The target is a zinc ribbon domain-containing protein from the Asgard group: MDCPVCGRPIIENGEYCKYHDEANSNLYSSYEEWKKALPISWIEYLIEVEERKETGKWVKELIEYFRTIKSL

The starting binder is a nanobody, numbered sequentially rather than by an antibody scheme: QVQLQESGGGLVQAGGSLRLSCAASGTTSKISSGGWYRQAPGKERELVAGISLLGTIEYADSVKSRFTISRDNAKNTVYLQMNSLKPEDTAVYYCAAFFIRNLPFLYWGQGTQVTVSS

Modelled complex:
């Protein structure tokens, strides 16, 4: 099975390749940390992350993928 | 250097009102999520109110209907209007914020004392 974001092989028992799987885990984990401290919606958080200069390419690719398959 | 500066604290009689302001300086970045925590002596710091850039708002149950959070993005400032104050609202109030396009690091103000006397 190929990663739906980039076509690399998926990880064992996973949905993405190792790079996009790690990006996905980090994206959700960091959202939960923000939300613990102060309010933010998931959609607002994705906008914030995507617009950061420091955000890595795999996270940006994953967010773009979400936009192509989901109503975000 | 990014700084959050609180103002508006002080001594007030029960039933009175205060308005807290938190202005961000030392950055061109705007406040993303901002809000207020408070800590009374011997107690854990607790969220009082928070507001996101797009208007998601949360309040602690103990302050609902009495406190109102708002923001002025042009001034990079978050406000807390505190009405019908009670002695149990006595605490140090801290501004907290995340900033737009920054890594999600939570910044804190120095705190401002609010004292409500009976």

The target site combines a hydrophobic stretch (W34, A37, L38, P39 and I40) with the helical glutamates E44 and E48 and the loop residues R52 and E54. All three of the nanobody's binding loops, CDR1 to CDR3, reach it. Every structure and binding effect here is predicted by computer, not measured in a lab. Each candidate is built from, and compared with, the best design so far, called the parent.

What does S33G+G50N+L54R+E58Q do? In CDR1, S33 touches target L38 and hydrogen-bonds to W34 and the P39 backbone. In CDR2, G50 grazes target L38 and P39, L54 meets target E44, and E58 rests on target P39.

Result: Predicted binding is far weaker, with no reliable pose. Losing serine's hydrogen bonds may contribute, but no replacement is isolated.

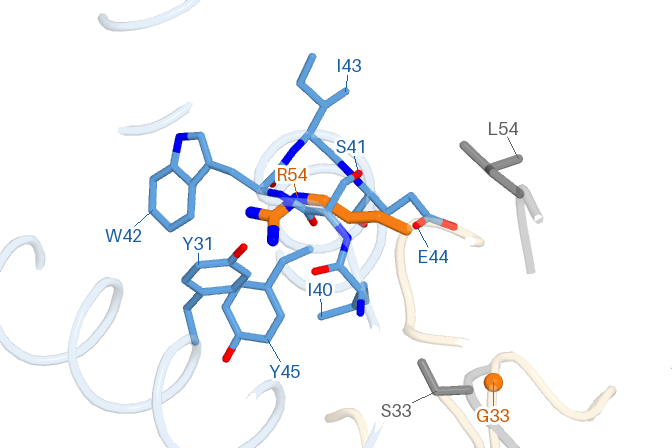
L54R and S33G overlaid on the parent's pose near target I40 and E44, with old side chains gray, new ones orange and target residues blue. Dashes in these pictures mark polar contacts in a single prediction; a bond that most other predictions lack is treated as absent in the text.

How does S32R+S52H+T56Q+R101M fare? S32 touches target W34 and hydrogen-bonds to E48, while S52 bonds to target E44. T56 skims the site, and CDR3's R101 forms a salt bridge with target E51.

Result: The candidate ranks far worse and cannot be placed reliably. Larger residues may not fit where the serines bond.

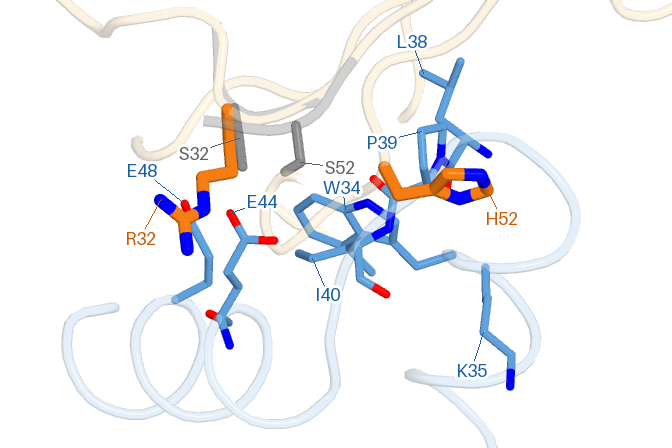
S52H and S32R on the parent's pose, with target W34, E44 and E48.

What about F98R? This CDR3 phenylalanine lies against target W34, A37 and L38.

Result: Computed binding goes up, and this becomes the parent. R98 still leans on target W34 and adds hydrogen bonds to the W34 and L38 backbones. Binder L103 and L106 gain contacts, while S32 and S33 let go of target W34. Arginine probably suits this helix end because its stem can pack while its tip reaches backbone carbonyls.

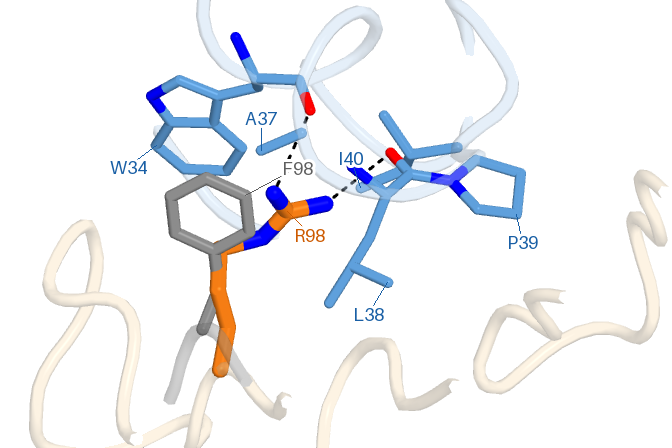
F98R beside target W34, A37 and L38.

What happens with S32K, at the serine that hydrogen-bonds to target E48?

Result: It is predicted to bind far more weakly. Lysine touches target E48 without forming a salt bridge, R98 loses its bond to target L38, and I100 leaves target E48. A long, charged side chain seems hard to accommodate here, even beside an acid.

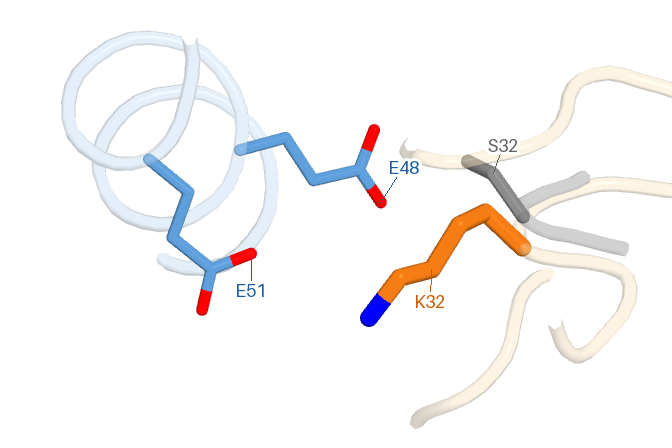
S32K with target E48 and E51.

Does R101G matter? In this parent, R101 has no lasting contact with the target.

Result: The candidate comes out behind in the prediction. Glycine makes no contact either, and neighboring I100 loses target E48, perhaps because the loop becomes more flexible.

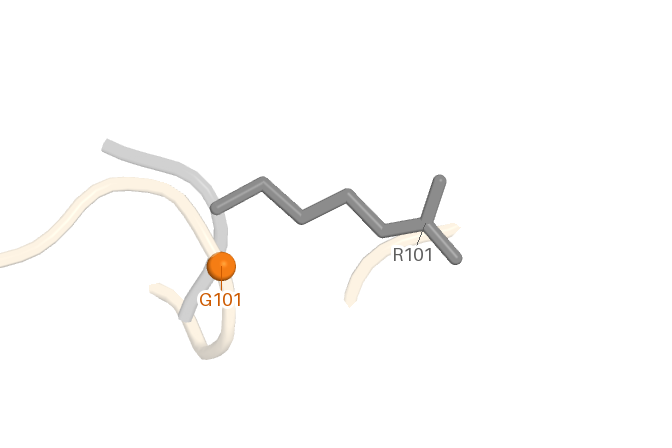
R101G, with no target residue near enough to draw.

Where does E58W+R101G+N102L+F105L land? E58 rests on target P39, while the three CDR3 residues have no steady partners.

Result: It ranks better, and all four replacements carry forward. W58 covers target P39, L105 meets target W34, and the backbones of L102 and F99 bond to target R52. L103 shifts from target W34 and E48 to E54. A ring against proline and a resettled CDR3 are both plausible gains. R101G hurt alone, so its cost may be offset or depend on its neighbors.

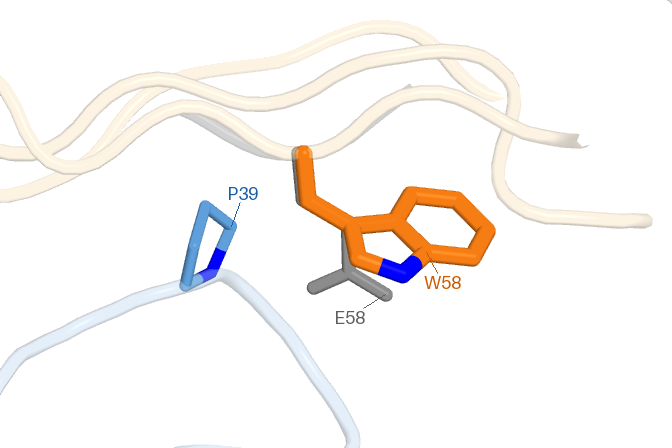
E58W next to target P39.

What comes of S33F+G35P+G55D+A96S? S33 holds target L38 and the P39 backbone. G35 and A96 brush target L38, and G55 just reaches target E44.

Result: Computed binding drops sharply, leaving no dependable pose. Phenylalanine may crowd the serine's niche, or proline may distort the backbone.

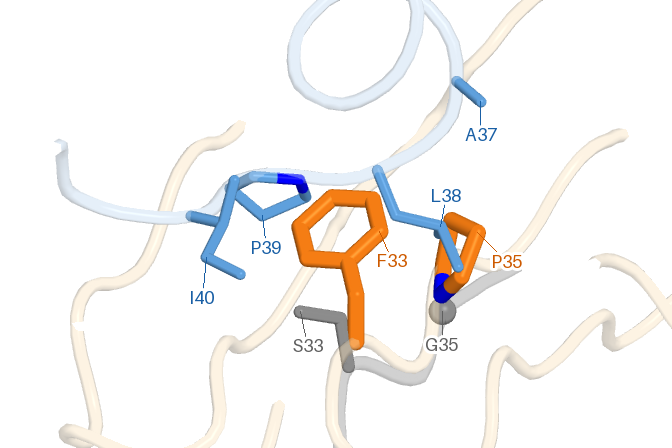
S33F and G35P on the parent's pose, near target L38 and P39.

How about S33T+G50Q+R98E+G101P? S33 and G50 sit by target P39, R98 bonds to the target's W34 and L38 backbones, and G101 grazes target R52.

Result: This candidate falls far behind in the prediction, with its placement uncertain. One possible cause is that glutamate cannot donate arginine's hydrogen bonds.

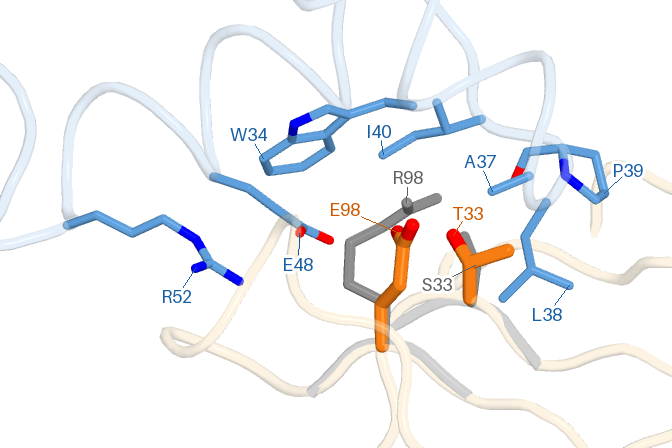
R98E and S33T on the parent's pose, with target W34, L38 and P39.

What does F99L change? F99, in CDR3, hydrogen-bonds to target R52 through its backbone.

Result: Predicted binding is much weaker. L99 has no steady contact, and L102 also loses its bond to target R52, although L103 picks one up. The phenylalanine ring may support the loop shape that presents these backbone groups.

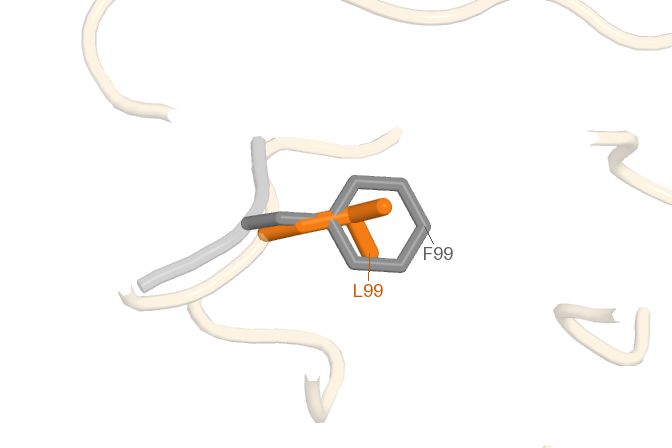
F99L, with no target residue within drawing range.

What difference does G50A make? The CDR2 glycine only just touches target P39.

Result: The candidate ranks far worse. A50 and binder L47 now press on target P39, and T56 bonds to target E44. However, S33 loses its bond to the target's P39 backbone, and L53 its backbone bond to target E44. Even a methyl group apparently pushes the surfaces out of register.

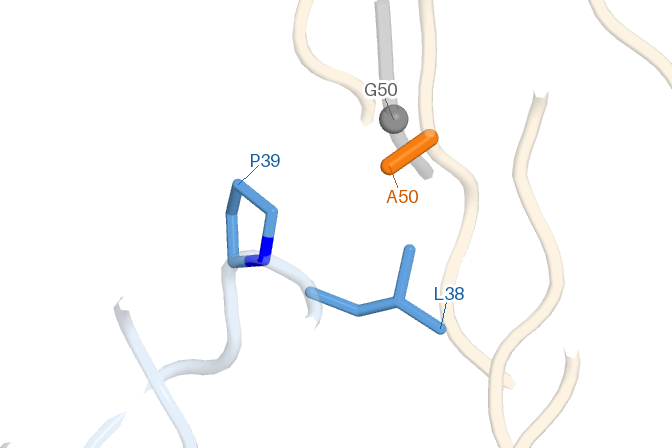
G50A beside target L38 and P39.

How does S32L play out? It removes the hydroxyl from the CDR1 position that bonds to target E48.

Result: It is predicted to bind more tightly and becomes the parent. L32 nestles against target I40 and E48, and G101's backbone now bonds to that glutamate, though R98 loses touch with target L38. Leucine likely adds hydrophobic contact without the cost of burying a charge like lysine's.

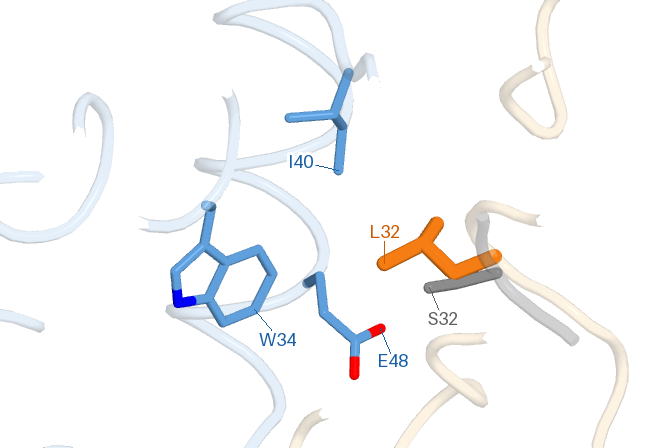
S32L with target W34, I40 and E48.

What follows from S52Y+L54W+A96L+I100F? S52 and the L54 backbone bond to target E44. A96 lightly contacts target L38, as I100 does target E48 and R52.

Result: Computed binding goes far down, and no trustworthy pose emerges. Every replacement adds bulk, so crowding is a reasonable guess.

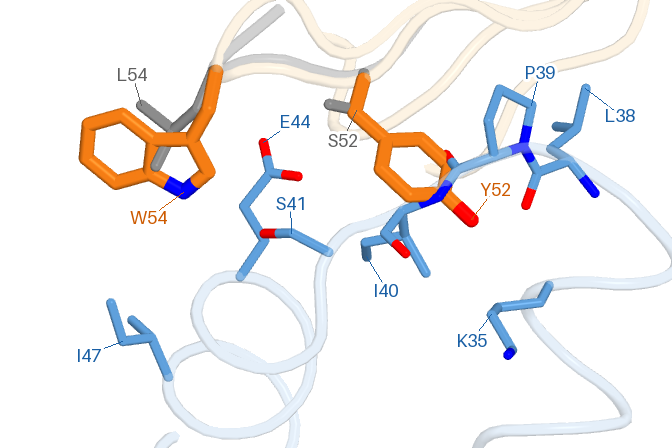
S52Y and L54W on the parent's pose, around target I40 and E44.

And G101Q? This glycine bonds to target E48 through its backbone.

Result: Predicted binding is weaker. Glutamine keeps the bond and reaches target E51, but L103 loses target E54 and L105 loses target W34. The new contact seems to cost packing farther along the loop.

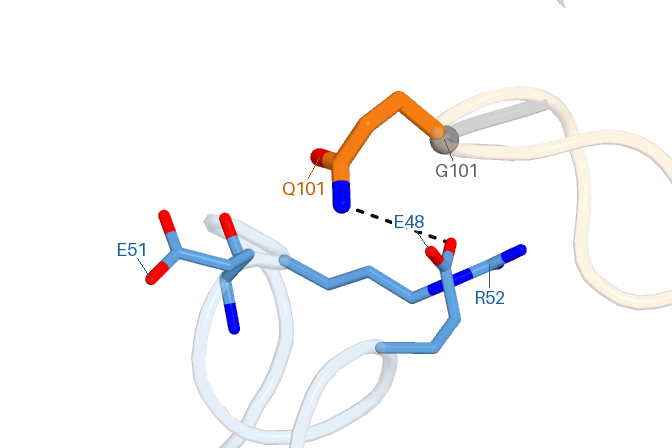
G101Q near target E48, E51 and R52.

What is the effect of S33T+R98P+I100V+L105M? S33 meets target L38 and P39, R98 and L105 lie against target W34, and I100 skims target E48 and R52.

Result: It ranks far worse, without a convincing pose. Proline could bend the base of CDR3, though the other replacements may share responsibility.

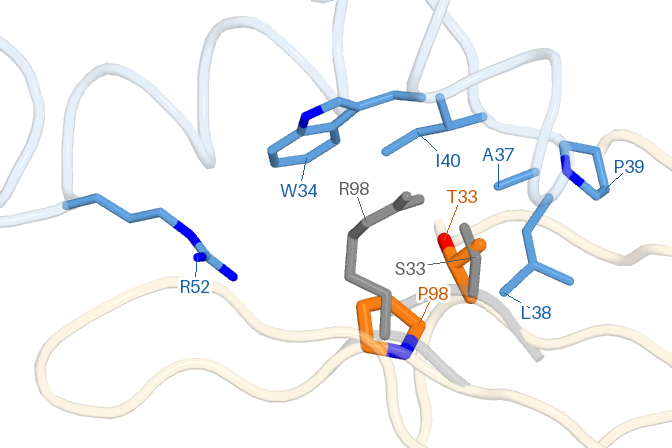
S33T and R98P on the parent's pose, by target W34 and P39.

How does T56N+A96V+R98G+L106F compare? T56 touches target I40, A96 grazes target L38, R98 leans on target W34, and L106 covers target A37 and L38.

Result: The prediction puts it far behind and yields no clear pose. Packing across the hydrophobic stretch is probably disrupted.

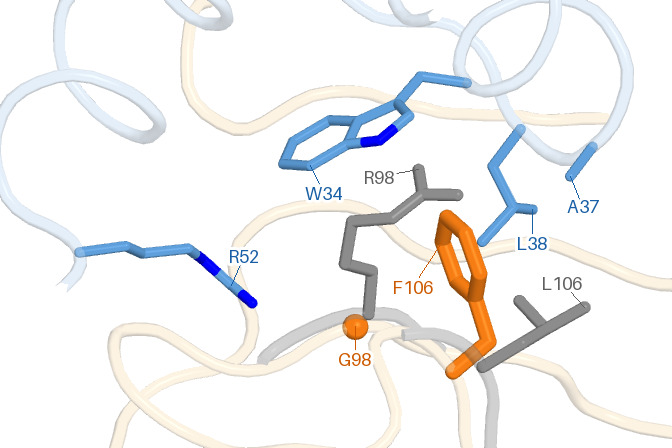
L106F and R98G on the parent's pose, with target W34, A37 and L38.

What about S33T+G34T+G55M+R98Y? S33 bonds to the target's P39 backbone, the glycines brush target L38 and E44 respectively, and R98 contacts target W34.

Result: Predicted binding is far weaker. All four residues grow, but without a reliable pose the contacts cannot explain the loss.

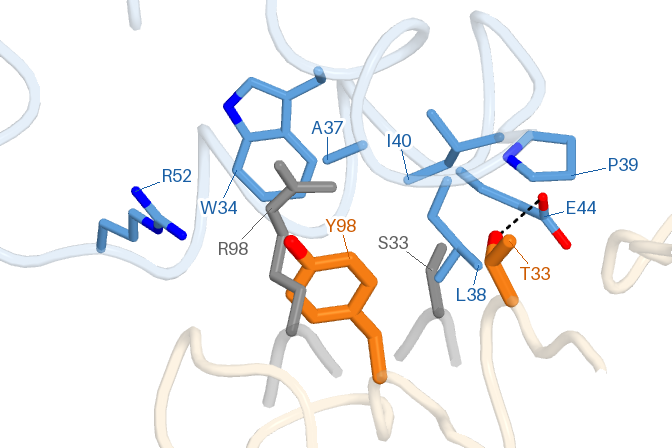
S33T and R98Y with target W34, L38 and P39.

The best design overall carries S32L+E58W+F98R+R101G+N102L+F105L. It ranks far better than the start and has a confidently predicted interface: QVQLQESGGGLVQAGGSLRLSCAASGTTSKILSGGWYRQAPGKERELVAGISLLGTIWYADSVKSRFTISRDNAKNTVYLQMNSLKPEDTAVYYCAARFIGLLPLLYWGQGTQVTVSS

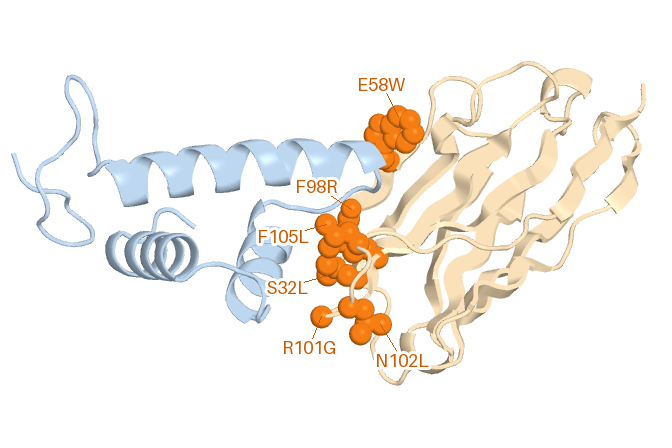
The final complex, with the target pale blue, the binder pale orange and side chains that differ from the start as orange spheres.

The predictions favor a binder that covers the target's hydrophobic stretch: L32 on target I40, W58 on target P39, R98 and L105 on target W34, and L106 on target A37 and L38. Leucine at 32 and arginine at 98 are supported by single replacements, although the arginine's hydrogen bonds do not persist in the final model. W58 and L105 are supported only as part of a group.

They also favor preserving the surrounding hydrogen bonds. Binder S33 and framework Y37 engage the target backbone, while S52 and the L53 and L54 backbones hold target E44. The CDR3 backbone meets target E48 and R52, apparently helped by an aromatic ring at 99.

On the binder, the predictions argue against lysine at 32, leucine at 99, glutamine in place of G101 and even alanine in place of G50. Candidates that replace S33, S52 or R98 also fare badly, though always alongside other changes.